# Mutations in a nanobody designed against a HicB-like antitoxin

The target was a HicB-like antitoxin of toxin-antitoxin system domain-containing protein from Bacteroidota.

Target sequence: MSKVVDSRNSVILEKTDEGYSAYLPDLPGCISTGRTIAEIKSNIKDAIDFHIEGMRIENMPIPGKFDREFDLSFKMDVASLFEWFSGILTKSGVSRLTGMNQSLISQYVSGSKSPSGKQTKRIERALHNLGQELLEIEL

Starting nanobody, numbered sequentially along the chain: EVQLVESGGGVVQPGGSLRLSCVASRITIRSHFMAWYRQTPGNQRDWLATISIRGNIHYADSVKGRFTVSRDNAKNTVYLQMNSLRPEDTALYYCRDEHDGYWGQGTLVTVSS

Co-folded model of the target and the binder:
């Protein structure tokens, strides 16, 4: 019926071949790109400021969420992330990392099913744990 | 020079359908956010829909459920399928490359009995 809606300003991140893209469903036309997560987070903030200034110049209504210092919620599009990773991590590998069955992961990649907030956090934690382990490896 | 060329506009009766095309040249739309807007005389352009680089689509409430955006990267073309058209949909329709800010010249849609 209803989802818990994040009341902060949502930014959707997509993994692309060159890095990342960002857009805001609540601020159409405001988009940015960047090579890294840190870069795209900075770039989209700048893009929002520029977009809002343009709206002010045009005397357009500013959504209340953006008319002062704003707080952003960054959400990665899971399907784009897994699609990009398909040459690096197999669906069976993701299954082993997360403890989720491979069929469910395939449904997330295809978009026929969306992960719950709980499942999204589970995926995130598994990837973060792998990343921390990898950083500790010396060869 | 980058060009966006809209086509497919025309006169249609209420309840009818039209499919608009936007053919891009000198850019590759695969890696760009593309959008549709419309404008009535004396008004600012209204955003209708955006298709992201990944292919995710967002619609304005006024057209959600009636309009559908799609993209054919091989033809470098974005489409707007408009169904259940109403007289208030009468406007000049533009596609836009949101990535670089290029606009097409527009195609006129008139919904009239």
């Amino acid at each position: 019926m209803s989802k818990v809606v994040d009341s902060r300003n949502s930014v959707i991140l997509e993994k692309t071949d060159e890095g990342y893209s960002a857009y805001l469903p609540d601020l159409p036309g405001c988009i940015s790109t960047g090579r890294t997560i840190a870069e795209i987070k900075s770039n989209i903030k700048d893009a929002i400021d520029f977009h809002i200034e343009g709206m002010r110049i045009e005397n357009m209504p500013i959504p209340g969420k953006f008319d002062r210092e704003f707080d952003l919620s960054f959400k990665m599009d899971v399907a784009s992330l897994f699609e990009w990773f398909s040459g690096i991590l197999t669906k069976s590998g993701v299954s082993r990392l997360t403890g989720m069955n491979q069929s469910l992961i395939s449904q997330y990649v295809s978009g026929s099913k969306s992960p719950s907030g709980k499942q999204t956090k589970r995926i995130e934690r598994a990837l973060h744990n792998l990343g921390q382990e990898l950083l500790e490896i010396e060869l | 020079e980058v060009q966006l060329v809209e086509s497919g506009g025309g006169v249609v009766q209420p309840g009818g359908s039209l499919r608009l095309s936007c053919v891009a040249s000198r850019i590759t739309i695969r890696s760009h956010f593309m959008a549709w807007y419309r404008q009535t005389p004396g008004n600012q352009r209204d955003w209708l829909a955006t298709i992201s680089i990944r292919g995710n689509i967002h619609y304005a409430d006024s057209v959600k459920g009636r309009f559908t955006v799609s993209r054919d990267n091989a033809k470098n073309t974005v489409y707007l399928q408009m169904n259940s058209l109403r007289p208030e949909d009468t406007a000049l329709y533009y596609c836009r490359d949101e990535h670089d800010g290029y606009w097409g010249q527009g195609t006129l849609v008139t919904v009239s009995s």

All structures and outcomes below were predicted computationally, and none was verified by experiment.

(1) The first candidate carried D100→N in the nanobody's CDR3, where the aspartate had no stable contact with the target. The mutation was computed to be favorable, and the candidate became the parent for further mutations. N100 also lacked a stable contact, so the contacts did not explain the gain.

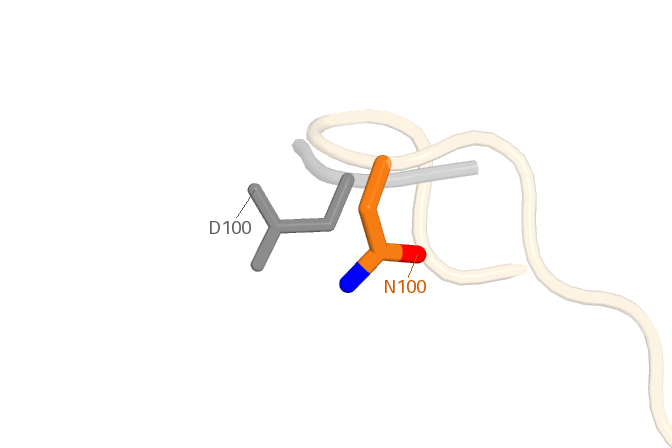
D100→N, with no target residue near enough to draw; close-ups show old side chains in gray, new ones in orange and target residues in blue. These views use one predicted model apiece and draw its polar contacts as dashes; the description keeps to bonds found in a majority of the models.

(2) I53→V/E98→R changed a CDR2 residue that rested against target T16 and a CDR3 residue that lay against target G29. The pair was computed to be strongly unfavorable and was discarded. No reliable binding pose was predicted. The charge reversal at 98 was more drastic than the loss of a methyl group at 53, making it the likelier cause, although the two were not separated.

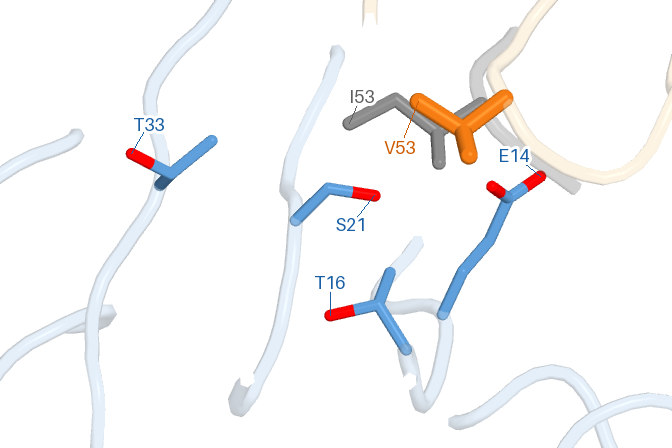
I53→V, superposed on the parent's pose, with target E14, T16, S21 and T33.

(3) In R30→M/R54→W, the CDR1 arginine had no persistent contact. R54, in CDR2, packed against target E14 and S80, hydrogen-bonded to E14 through its backbone and formed a salt bridge with target E83. This candidate was computed to be highly unfavorable, and the parent was kept. Its placement on the target was uncertain. Tryptophan cannot form a salt bridge, which offered a plausible reason, though R30→M may have contributed.

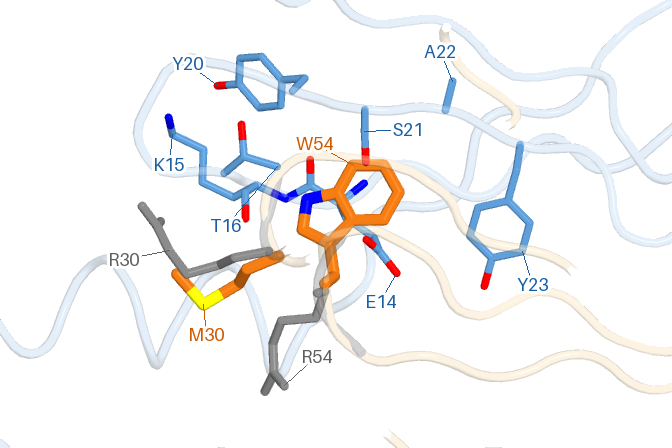
R30→M/R54→W, superposed on the parent's pose, with target residues including E14, K15 and T16.

(4) R54→V altered the same arginine alone, replacing the side chain that linked target E14 on a strand to S80 and E83 on a helix. Computed to be strongly unfavorable, it was dropped. No dependable pose emerged. A short, nonpolar valine probably could neither span this distance nor complement the target's acidic side chains.

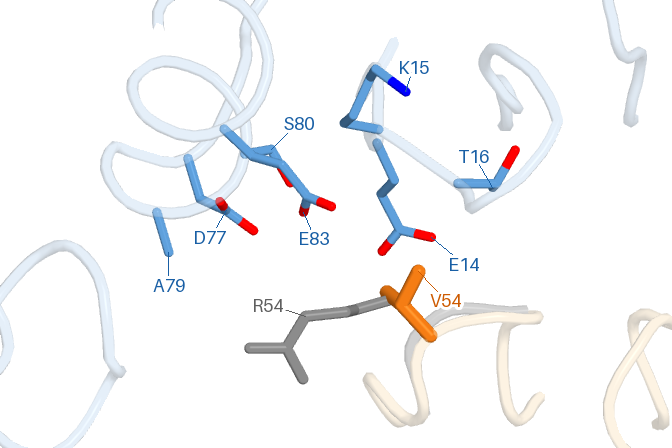
R54→V with target residues including E14, D77, S80 and E83.

(5) N56→R/H99→W replaced a CDR2 asparagine hydrogen-bonded to target E14 and a CDR3 histidine packed against target I31. The combination was computed to be very unfavorable and was not retained. The nanobody could no longer be placed with confidence. Both new side chains were larger and may have crowded the interface, but neither could be singled out.

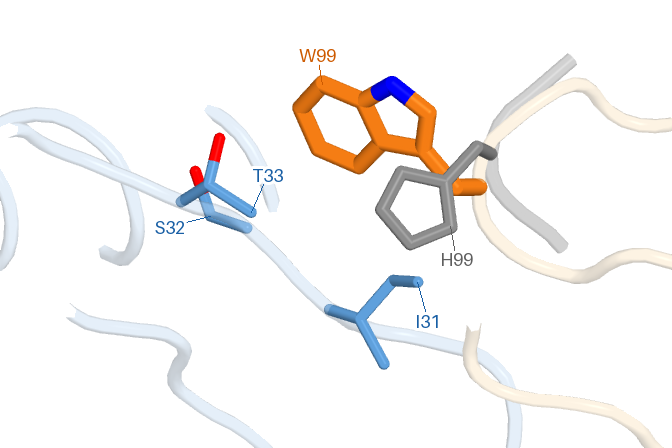
H99→W with target I31, S32 and T33.

(6) S31→D/F33→I changed two CDR1 residues. The serine had no lasting contact, whereas the phenylalanine lay across target strand residues S21, Y23 and I31. The pair was computed to be favorable and gave the new parent. Binder I33 kept the packing with target Y23 and I31, while binder D31 sat near the like charge of target D17. In CDR2, S52 gained packing with target Y23, I53 a backbone hydrogen bond to target E14, and H58 packing with target P25. A smaller hydrophobic residue at 33 may have let CDR2 settle closer, although the credit could not be divided between the mutations.

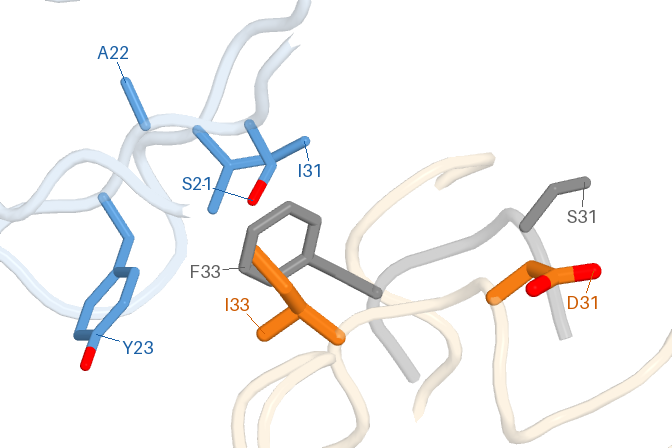
S31→D/F33→I with target S21, A22, Y23 and I31.

(7) The next candidate was R54→Q/H99→L. In the parent, R54 packed against target E14, made a backbone hydrogen bond to it, bonded to the backbone of target K15 and paired with target E83. H99 only grazed target I31 and T33. The result was computed to be strongly unfavorable, so the parent stood. Q54 preserved the E14 contacts but lost those with K15 and E83, and L99 packed against target I31. Together with candidate 4, this suggested that position 54 needed a positive charge as well as length, though an effect of L99 was not excluded.

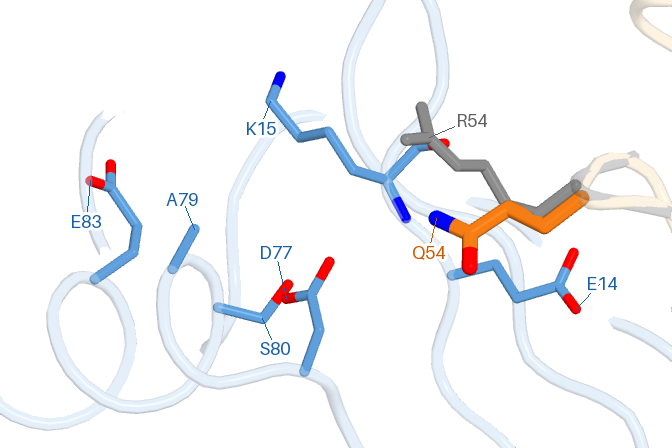
R54→Q with target residues including E14, K15, D77 and E83.

(8) I33→L exchanged the CDR1 isoleucine, which contacted target Y23 and I31, for its isomer. The change was computed to be about neutral and was not carried forward. L33 packed against Y23 alone, while binder H99 gained a hydrogen bond to target S21. The similar size and hydrophobicity of the two side chains probably accounted for the tolerance.

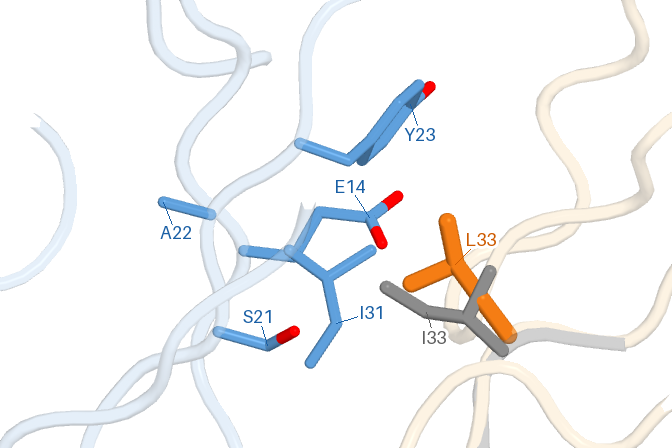
I33→L with target residues including S21, Y23 and I31.

(9) I53→V/R54→K altered adjacent CDR2 residues, both bonded through their backbones to target E14. I53 also packed against target T16, while R54 packed against E14 and reached the target's K15 backbone and E83. This candidate was computed to be favorable and replaced the parent. Both residues kept these interactions. V53 added packing with target E14, K54 added packing with target D77, and binder N56 gained a hydrogen bond to D77. The slimmer side chains may have fitted more closely while preserving the positive charge, but their separate effects were unknown. The tolerance of V53 here also pointed toward E98→R as the liability in candidate 2.

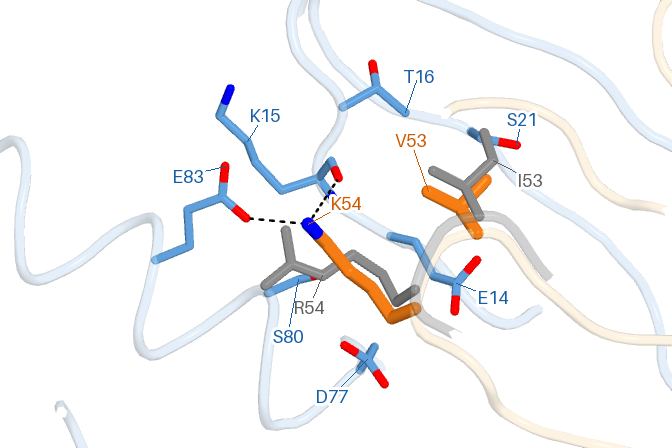
I53→V/R54→K with target residues including E14, K15, T16, D77 and E83.

(10) I33→Q/E98→W affected CDR1 and CDR3 residues that both packed against target I31, with binder I33 also touching target Y23. The pair was computed to be highly unfavorable and was set aside. No well-defined pose was obtained. A polar amide may have suited this hydrophobic patch poorly, or the large indole may have obstructed it.

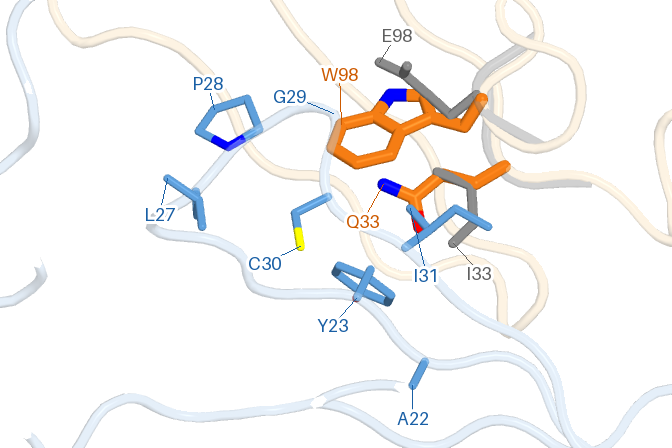
I33→Q/E98→W, superposed on the parent's pose, with target residues including Y23, P28, G29 and I31.

(11) N56→D replaced the CDR2 amide that hydrogen-bonded to target E14 and D77. It was computed to be unfavorable, and the asparagine was kept. D56 placed a negative charge beside E14, and binder K54 lost both its bond to the target K15 backbone and its salt bridge with target E83. Binder D31 and framework residue Q44 gained packing with target D17 and M60, respectively. Because the mutation scarcely changed side-chain size, charge repulsion was the likely cause of the decline.

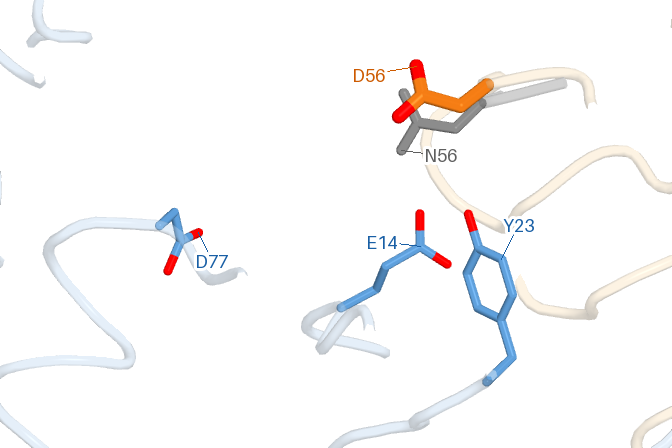
N56→D with target E14, Y23 and D77.

(12) G55→V/N56→L changed a CDR2 glycine that only brushed target E14, along with the asparagine bonded to target E14 and D77. The overall effect was computed to be roughly neutral, leaving the parent in place. V55 made no consistent contact, and L56 lightly touched target I12, E14 and Y23. Binder K54 lost its bond to the target K15 backbone, while binder Q44 gained packing with target M60. The hydrogen bonds of N56 thus appeared dispensable, at least alongside V55, which suggested that the acidic charge had mattered more than their loss in candidate 11.

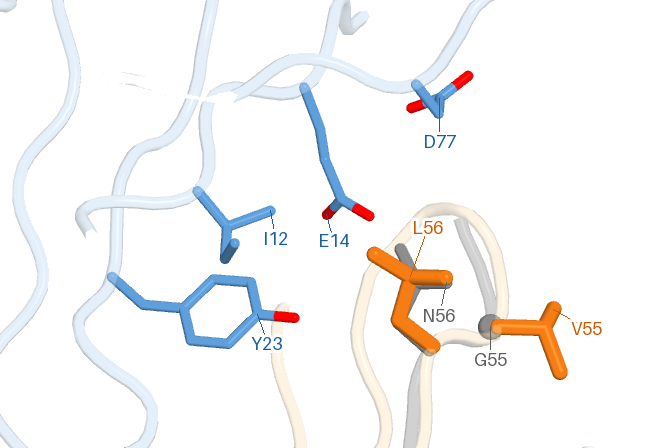
G55→V/N56→L with target I12, E14, Y23 and D77.

(13) I33→S/V53→A shortened the CDR1 residue resting on target Y23 and I31 and the CDR2 residue resting on target E14 and T16. It was computed to be strongly unfavorable and was not pursued. The prediction gave no reliable arrangement of the two proteins. Removing nonpolar surface at both sites probably left too little packing, though either mutation might have sufficed.

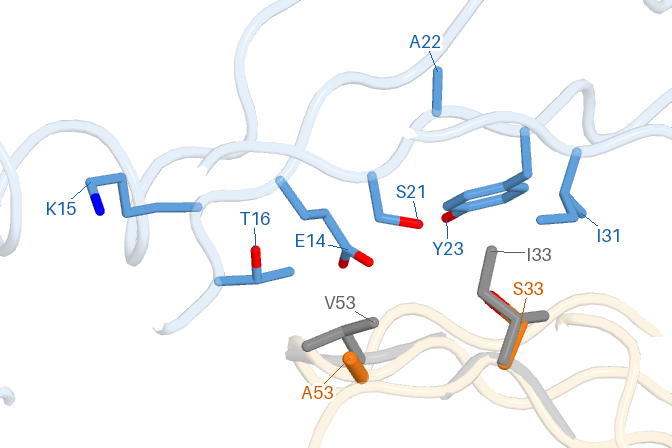
I33→S/V53→A, superposed on the parent's pose, with target residues including E14, T16, Y23 and I31.

(14) S52→Y enlarged a CDR2 serine that hydrogen-bonded to target E14 and packed against target Y23. The substitution was computed to be unfavorable and was discarded. Y52 still touched Y23 but no longer bonded to E14. Binder N56 also lost its bond to E14, and binder H58 lost its hydrogen bond and packing with Y23. Binder D31, K54 and H99 gained packing with target D17, S80 and T33, respectively. The ring probably displaced its neighbors from a site better suited to a small hydroxyl side chain.

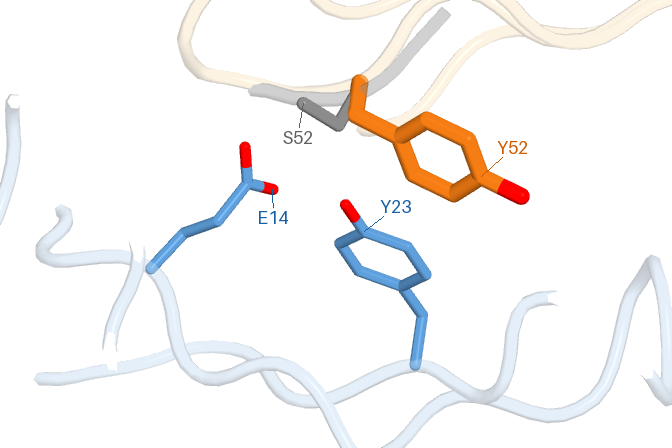
S52→Y with target E14 and Y23.

(15) S52→M/V53→W replaced the serine contacting target E14 and Y23, and the valine that packed against target E14 and T16 and bonded to E14 through its backbone. Computed to be very unfavorable, the pair was not kept. The binding pose became uncertain. Added bulk may have held this part of CDR2 away from the target strand, consistent with candidate 14, but the individual contributions were unresolved.

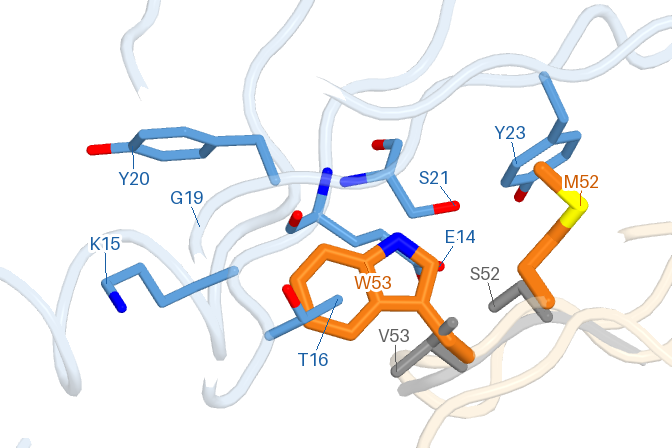
S52→M/V53→W, superposed on the parent's pose, with target residues including E14, T16, S21 and Y23.

(16) V53→I/N56→E restored the original residue at 53, where valine had packed against target E14 and T16, and replaced the asparagine bonded to target E14 and D77. The candidate was computed to be unfavorable, and the parent was retained. I53 kept only its backbone bond to E14, and E56 made marginal contact with target Y23. Binder D31 lost its packing with target T16 and its bond to the target D17 backbone, and binder K54 lost its packing with D77. As in candidate 11, an acidic residue at 56 probably suited this acidic surface poorly, although I53 may have shared the cost.

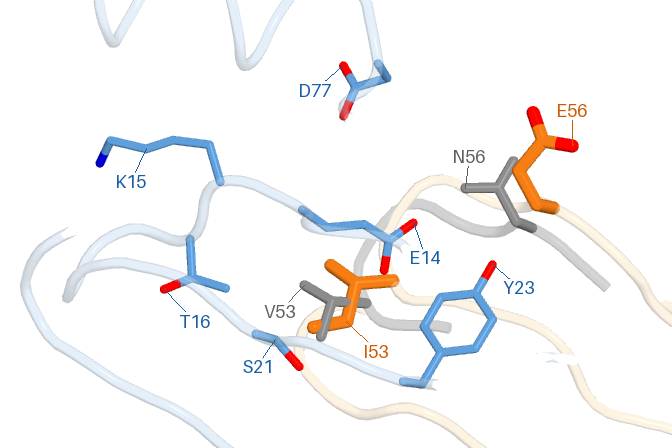
V53→I/N56→E with target residues including E14, T16, Y23 and D77.

Candidate 9 was the best design overall, carrying S31→D/F33→I/I53→V/R54→K/D100→N relative to the start. These mutations together were computed to be strongly favorable, and the interface was predicted with moderate confidence.

Final nanobody sequence: EVQLVESGGGVVQPGGSLRLSCVASRITIRDHIMAWYRQTPGNQRDWLATISVKGNIHYADSVKGRFTVSRDNAKNTVYLQMNSLRPEDTALYYCRDEHNGYWGQGTLVTVSS

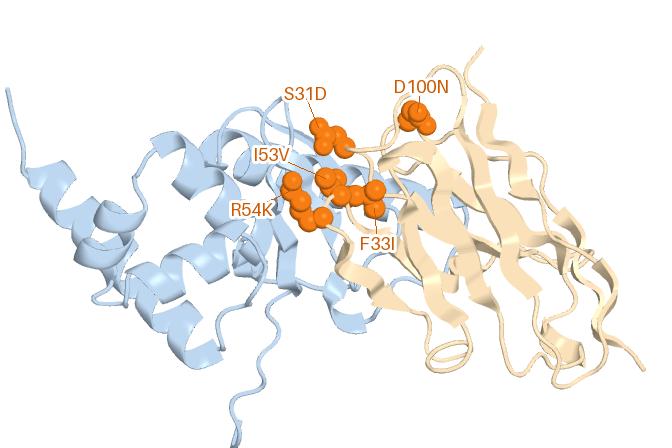
The final complex, with the target in pale blue, the nanobody in pale orange and side chains that differ from the start as orange spheres.

The predictions favored an interface centered on CDR2, set against the target's E14 strand and the nearby acidic D77 and E83. They favored a small hydrogen-bonding serine at binder position 52, a compact branched residue such as valine at 53, and a long, positively charged side chain at 54 to pair with target E83. Position 56 suited an uncharged residue, with asparagine bonding to target E14 and D77. Position 33 suited isoleucine or leucine against the target's Y23 and I31 patch. Further contacts came from binder D31 with target T16 and D17, framework W47 with target P28, H58 with target Y23 and P25, and E98 and H99 with target I31. Of these, W47 and H58 were never varied.

The predictions disfavored losing the positive charge at 54, adding bulk at 52 and placing an acidic residue at 56. Evidence from paired mutations alone also argued against polar residues at 33, alanine or tryptophan at 53, and large replacements at 98 or 99.